User: A proline sits within a helix at the binding site of this HTH HARE-type domain-containing protein from Iamiaceae. How does my minibinder meet it?
Target: MSFTDTIRRLEEALDERRLELAEAAAAFRAAELELASVRAVAAGAGPGTLTRMSRTDAILAVLRRAGTTMSPSEITSALHAAGRSDGYPSVTATLSYLLKASVVQRPARGRYLAV
Starting binder: SSLRERIRERARGVEIEDPGVREYLRSIVRAGPGAAREFLRMDAEDSGDPERAVEEHAAMLVALTDDEEAIERLADIAEEVL

Folding the sequences together gives this model.
């Protein structure tokens, strides 16, 4: 076995570990979001309390209440209608994060849906 | 002013309060130019104002790095996406 073959094998092993780490991080973030959602319900955070939620939780609440796909502009507007002042770029960055965490889906260009 | 100048100026005022989102964006910066390009391209696709969207999101990535070479690369990627 050559040193070149050994290096390639080790590089492949590192890539596998990197993927496993990314998957674990995503699973951890999904668990954190679920816990935060349950805590908001336990604290009596009803439909009219979007302003007290984190941006992450508020976006999820908007999507879950809609029951259908929404665009980032529609989500931002719904947050503003509820009394929040979230900027569009913060909403889209959060949607990208939620998509990576597998808590939302992007079934079409510009359309987001709660899992 | 140039897109590069606007990105740098906007980055000075960026606040990313959510730790999960901040760490996610940092991971994009760390993963290299390919990840940043994909992130900005998707953002442009989803926006009715792609130039502003890319400027704002590139500024978020720039705010999360202090490496001047990486900042220049992010600005180049933003121009490429548009």
């Amino acid at each position: 076995m050559s040193f070149t073959d050994t290096i390639r094998r080790l590089e492949e092993a590192l890539d596998e570990r990197r993927l496993e780490l990314a998957e674990a991080a995503a699973a951890f973030r999904a668990a954190e979001l679920e816990l935060a959602s349950v805590r908001a319900v336990a604290a009596g955070a009803g439909p009219g309390t979007l302003t007290r939620m984190s941006r992450t939780d508020a976006i999820l609440a908007v999507l879950r209440r809609a029951g259908t796909t929404m665009s980032p502009s529609e989500i931002t507007s719904a947050l503003h209608a509820a009394g929040r002042s979230d900027g569009y770029p913060s909403v889209t960055a959060t949607l990208s994060y939620l998509l990576k965490a597998s808590v939302v889906q992007r079934p079409a260009r510009g359309r987001y849906l709660a899992v | 002013s140039s897109l590069r100048e606007r990105i740098r100026e906007r980055a000075r005022g960026v606040e990313i309060e959510d730790p999960g989102v901040r760490e996610y964006l940092r991971s994009i910066v760390r993963a290299g130019p390919g990840a940043a390009r994909e992130f900005l391209r998707m953002d442009a696709e989803d926006s009715g104002d792609p130039e502003r969207a890319v400027e704002e999101h590139a500024a978020m990535l720039v705010a999360l790095t202090d490496d001047e070479e990486a900042i220049e690369r992010l600005a180049d990627i933003a121009e490429e996406v548009l």

Model: That is the target's P89, and the binder's E56, H57 and M60 rest against it. The site continues along the helix through A93, S96 and Y97, and includes loop residues such as R106 and Y112. All structures and binding effects here are computed predictions rather than measurements.

User: Round 1 makes the replacements D18S, E45L and H57Q. The binder's D18 hydrogen-bonds to the target's T56, E45 forms a salt bridge with R106, and H57 hydrogen-bonds to T92 and the P89 backbone. What are they likely to do to binding?

Model: They are predicted to diminish it greatly. No reliable pose emerges. Losing several polar contacts may explain this, but the blame can't be divided.

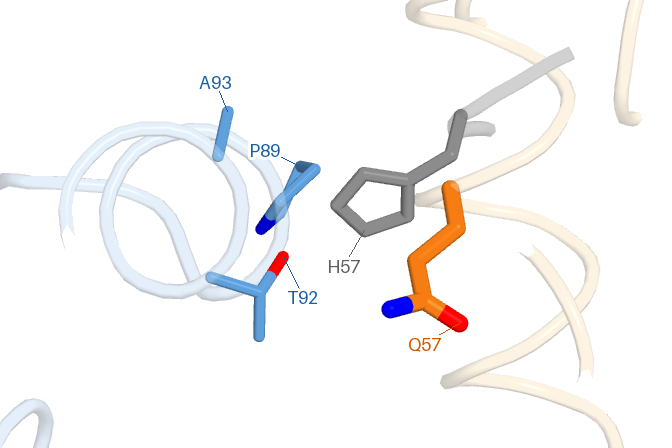
H57Q near P89, T92 and A93, with the old side chain gray, the new one orange and target residues blue. Throughout, dashed lines are the polar contacts of just the one model drawn; a bond that most other predictions lack is treated as absent in the text.

User: Round 2 tries Y24T, F39S and M60N. The binder's Y24 lies against the target's S96, Y97 and K100 and hydrogen-bonds to S96. F39 touches S96, and M60 covers P89 and A93. Do these disrupt association?

Model: Yes, association is predicted to suffer, and the binder's placement is uncertain. Smaller polar side chains probably cover the target helix less well.

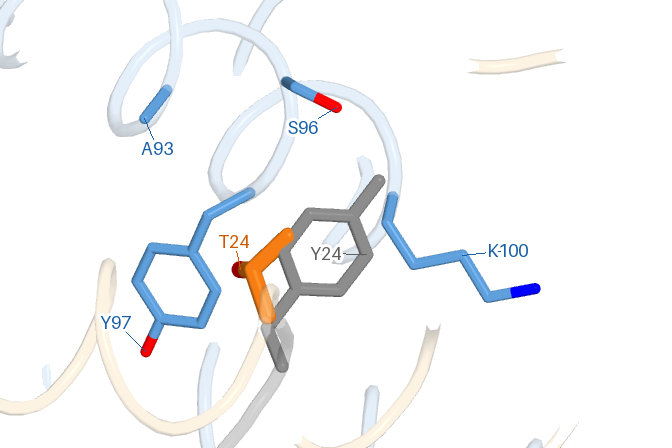
Y24T near S96, Y97 and K100, with the variant laid onto the earlier pose.

User: Round 3 is D46F. The aspartate pairs with the target's R106 and hydrogen-bonds to Y112 and the G110 backbone. Keep or toss?

Model: Toss; predicted binding worsens sharply, with no dependable pose. Phenylalanine is bulky and can supply neither the charge nor the hydrogen bonds, which probably explains it.

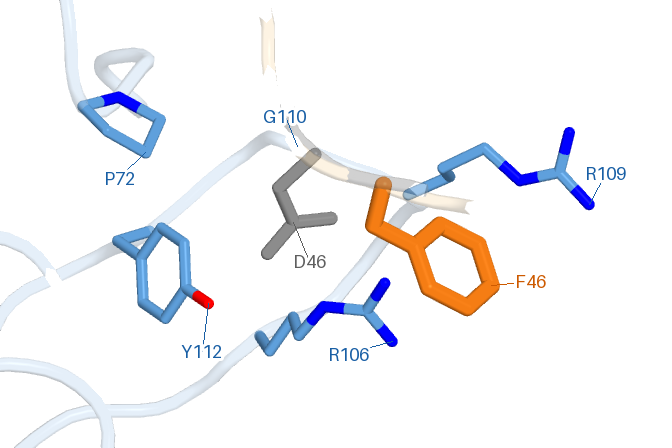
D46F near R106, G110 and Y112, with the variant laid onto the earlier pose.

User: Round 4 is Y24H, replacing the tyrosine that meets the target's S96, Y97 and K100. Is affinity enhanced over the starting design?

Model: Yes, the prediction is enhanced affinity, making this the best design so far. H24 keeps those neighbors and hydrogen-bonds to the backbone of S96 as well as its side chain. A compact polar ring may suit this spot, though other contacts shift too: the binder's M42 moves toward the target's L95 and S96, and E45 loses its salt bridge with R106.

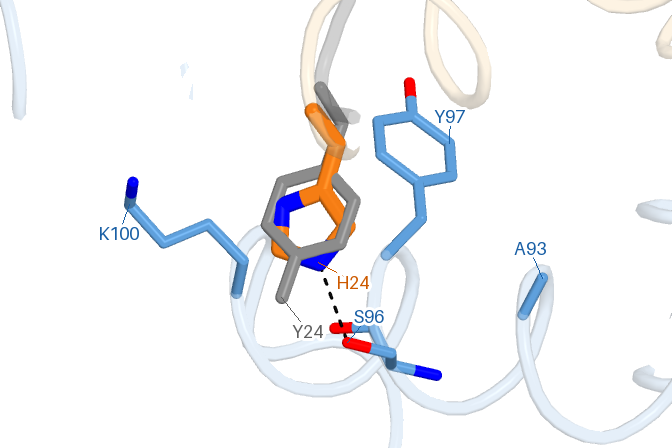
Y24H beside S96, Y97 and K100.

User: Round 5 adds I28L, where the isoleucine only grazes the target's S96. Does it bind more tightly or more loosely than the best design so far?

Model: Neither; it is expected to bind about as well, so I28 stays. Leucine also just brushes S96, suggesting a similar side chain changes little at this margin.

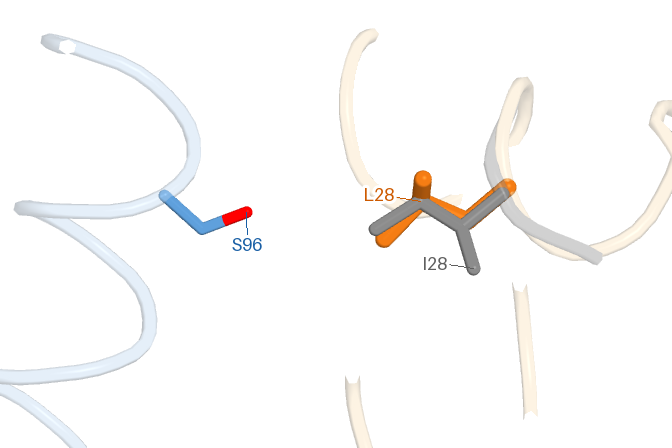
I28L near S96.

User: Round 6 is H24F. The histidine hydrogen-bonds to the target's S96 and touches Y97 and K100. Might binding be poorer?

Model: Yes, poorer binding is expected, and H24 stays. Phenylalanine touches the same residues but cannot hydrogen-bond to S96. A ring with a polar group may fit better here.

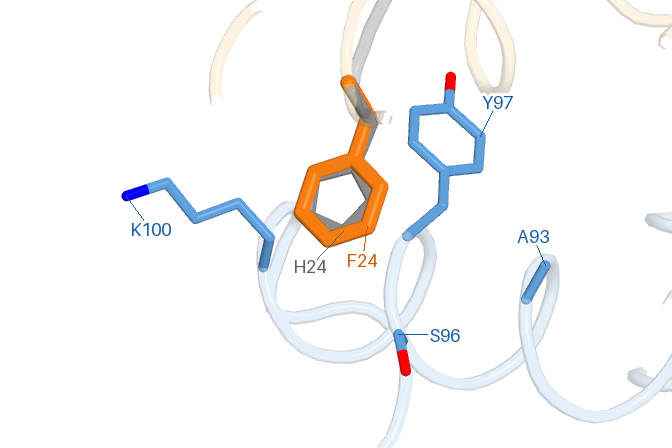
H24F beside S96, Y97 and K100.

User: Round 7 combines L25E, E45D and D46E. In the best design so far, all three contact the target only lightly: L25 at A93, E45 at R109, and D46 around R109 and G110. What's the likely effect?

Model: Much weaker binding is predicted, without a trustworthy pose. Such faint contacts don't explain it. A charge at 25 might unsettle the binder's fold, or the acids' lengths might matter.

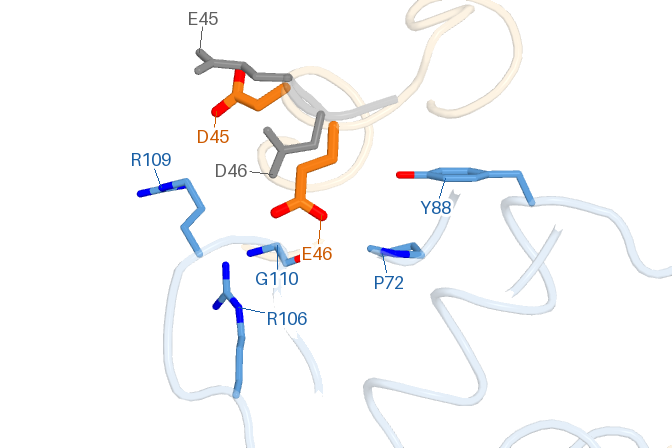
D46E and E45D near R106, R109 and G110.

User: Round 8 is E56R, at the glutamate resting on the target's P89. Does it disrupt association?

Model: Yes, severely, according to the prediction, which finds no convincing placement. The site is rich in arginine and lysine, so reversing a negative charge may be unfavorable.

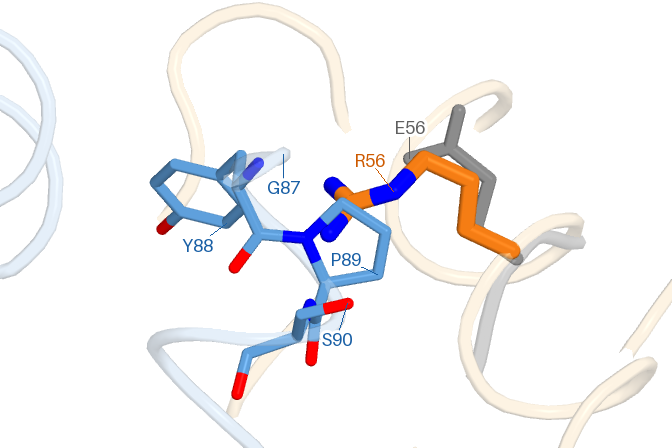
E56R near Y88, P89 and S90, with the variant laid onto the earlier pose.

User: Round 9 is D43H. The aspartate touches the target's P72 and hydrogen-bonds to Y112, with a backbone hydrogen bond to Y88. Keep or toss?

Model: Keep; modelled binding improves, and the best design so far now carries Y24H and D43H. H43 trades those contacts for one with T92, while the binder's M42 returns to L99 and R106, and E45 regains its salt bridge. Removing the aspartate may let this helix settle more favorably.

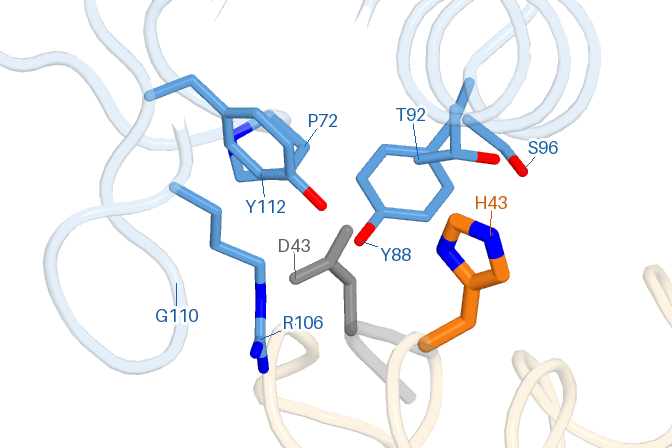
D43H among P72, Y88, T92 and Y112.

User: Round 10 is M60E. The methionine covers the target's P89 and A93. Is affinity enhanced?

Model: No, predicted affinity is greatly diminished, and the pose is unresolved. Proline and alanine offer a nonpolar surface, where burying a charge is probably costly.

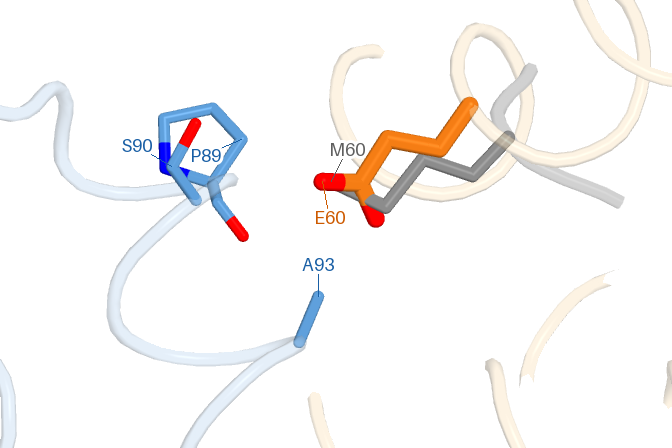
M60E near P89, S90 and A93.

User: Round 11 is E56L, again at the glutamate against the target's P89. Tighter or looser?

Model: Looser, by prediction. Leucine still rests on P89, so contacts don't explain the drop. Together with E56R, it suggests the negative charge is useful.

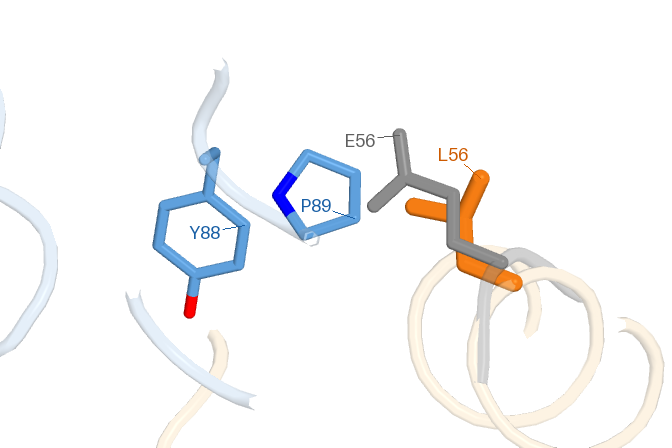
E56L beside Y88 and P89.

User: Round 12 is H24Y, undoing the replacement that hydrogen-bonds to the target's S96 and touches Y97 and K100. Might it bind more poorly?

Model: No; binding is expected to be similar, and H24 stays. Tyrosine touches the same residues without hydrogen-bonding to S96, so those bonds can't be the whole story. Histidine's earlier advantage seems to depend on the surrounding design.

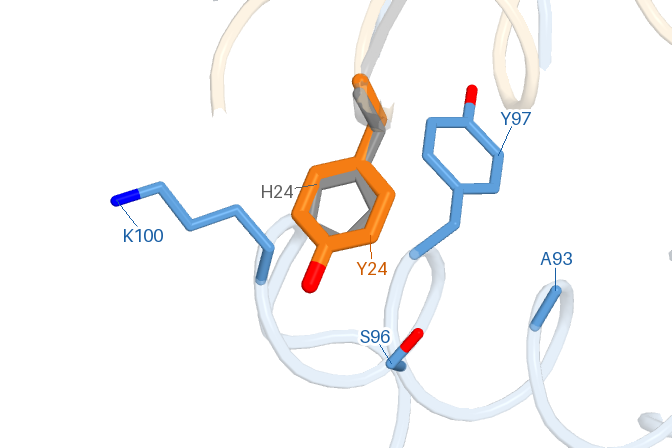
H24Y beside S96, Y97 and K100.

User: Round 13 brings G20E, M42Y and H43M. The binder's G20 skims the target's Y97, M42 contacts S96, L99 and R106, and H43 touches T92. What are they likely to do?

Model: They are predicted to weaken binding greatly, leaving no credible pose. Crowding from a rigid ring at 42 or a new side chain at 20 is plausible, but neither is tested alone.

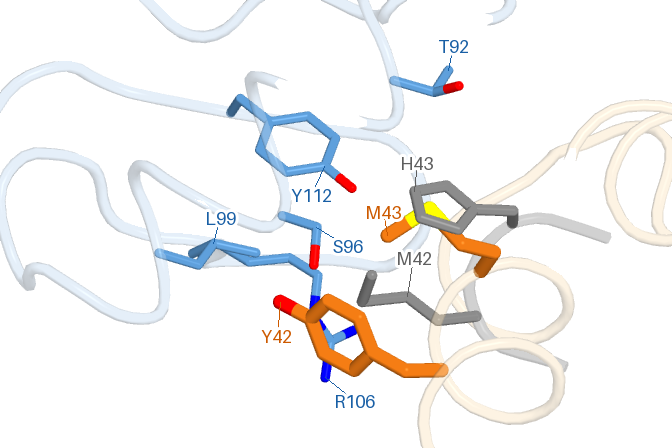
M42Y and H43M near T92, S96, L99 and R106.

User: Round 14 joins H24F, E56S and M60E. The binder's H24 hydrogen-bonds to the target's S96, E56 touches P89, and M60 covers P89 and A93. Is association disrupted?

Model: Yes, a large loss is predicted. F24 keeps its neighbors but lacks the hydrogen bonds, and S56 and E60 hardly reach the P89 patch. H43 gains a hydrogen bond to S96, apparently too little to compensate. The result fits the separate losses from H24F and M60E.

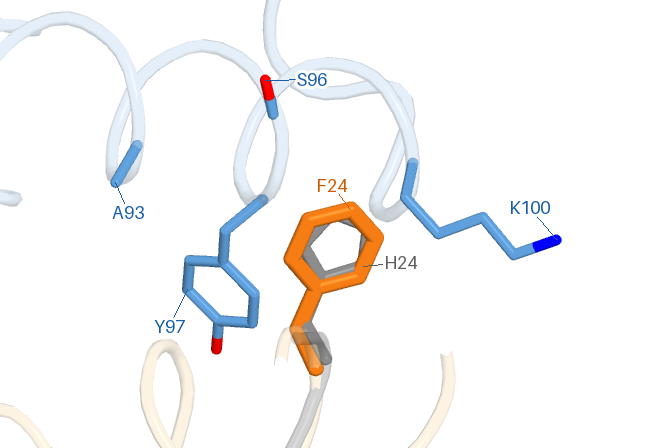
H24F beside A93, S96, Y97 and K100.

User: Round 15 tries E17D, D18E and F39Q. The binder's E17 forms a salt bridge with the target's R55, D18 hydrogen-bonds to T56, and F39 touches S96. Keep or toss?

Model: Keep; computed binding improves, and all three join the best design so far. D17 retains the salt bridge. The longer E18 lies against R55 and reaches the backbone of R55 and T56 while still hydrogen-bonding to the T56 side chain. Q39 hydrogen-bonds to S96. Better polar pairing probably helps, though no single replacement can take the credit.

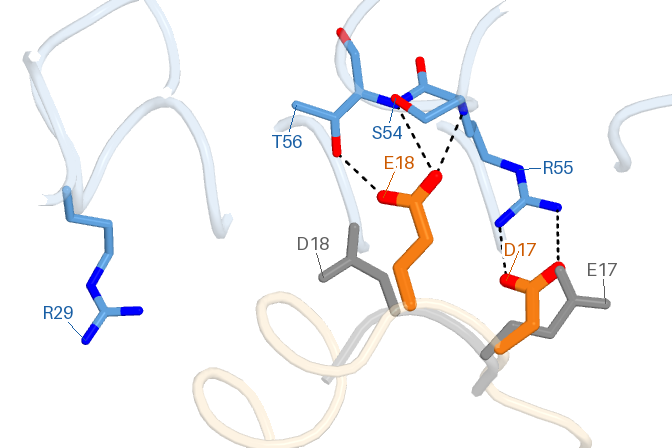
D18E and E17D near S54, R55 and T56.

User: Round 16 is H43A, removing the ring that touches the target's T92. Is affinity enhanced?

Model: No, it is expected to be comparable, so H43 stays. Alanine makes no lasting target contact, which suggests the gain from D43H comes more from losing aspartate than from adding histidine.

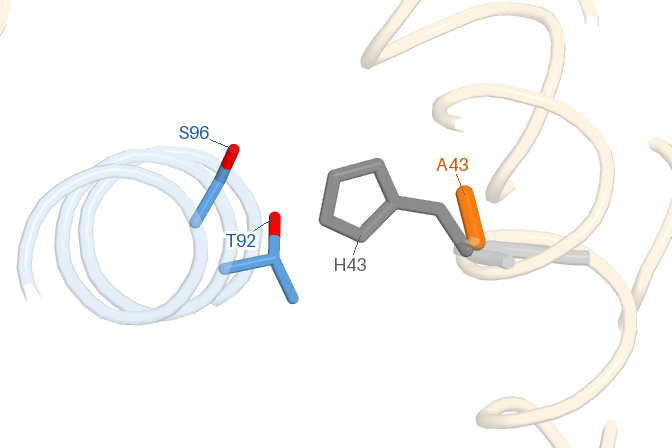
H43A near T92 and S96.

User: Round 17 is E18Q, M42K and D46P. The binder's E18 grips the target's R55 and T56, M42 touches L99 and R106, and D46 pairs with R106 and hydrogen-bonds to G110 and Y112. Tighter or looser?

Model: Looser in the prediction, and in a different pose. Q18 now hydrogen-bonds to the backbone of L99 and V104, K42 grazes V115, and P46 grazes R64 and R65. Losing acids, adding a positive charge near R106 and putting proline in a helix could each contribute.

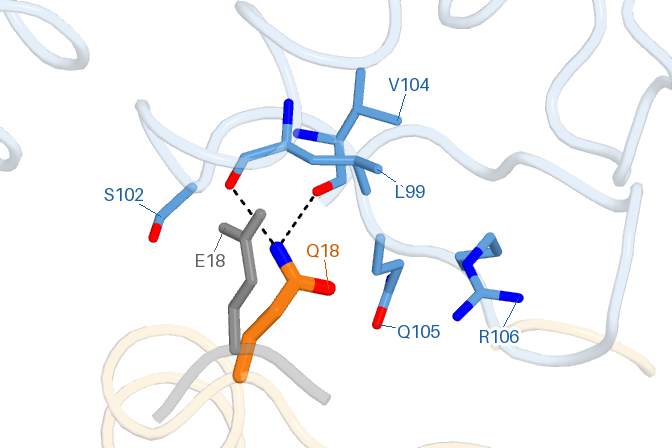
E18Q near L99, V104 and R106, with the old binder laid onto the new pose.

User: Which design is best overall?

Model: The one from round 15, carrying E17D, D18E, Y24H, F39Q and D43H. It is predicted to bind far better than the start, with a confidently modelled interface.
Final binder: SSLRERIRERARGVEIDEPGVREHLRSIVRAGPGAAREQLRMHAEDSGDPERAVEEHAAMLVALTDDEEAIERLADIAEEVL

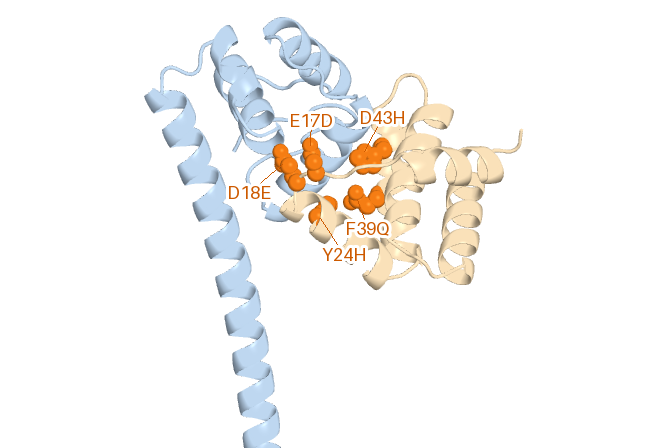
The final complex, with the target pale blue, the binder pale orange and side chains that differ from the start as orange spheres.

User: What does this target want from a binder?

Model: The predictions favor acidic groups at both ends of the site: the binder's D17 and E18 at the target's R55 and T56, and E45 and D46 at the loop bearing R106, R109 and Y112. Between them, they favor nonpolar cover, with V21 against A93, T94 and Y97, M42 against L99 and R106, and M60 over P89 and A93. The target's S96 suits a polar ring at 24, histidine or tyrosine, and accommodates glutamine at 39. Position 56 does best as glutamate, while 43 accepts histidine or alanine and seems better without aspartate. The predictions argue against phenylalanine at 24 or 46, arginine or leucine at 56, and a negative charge at 60.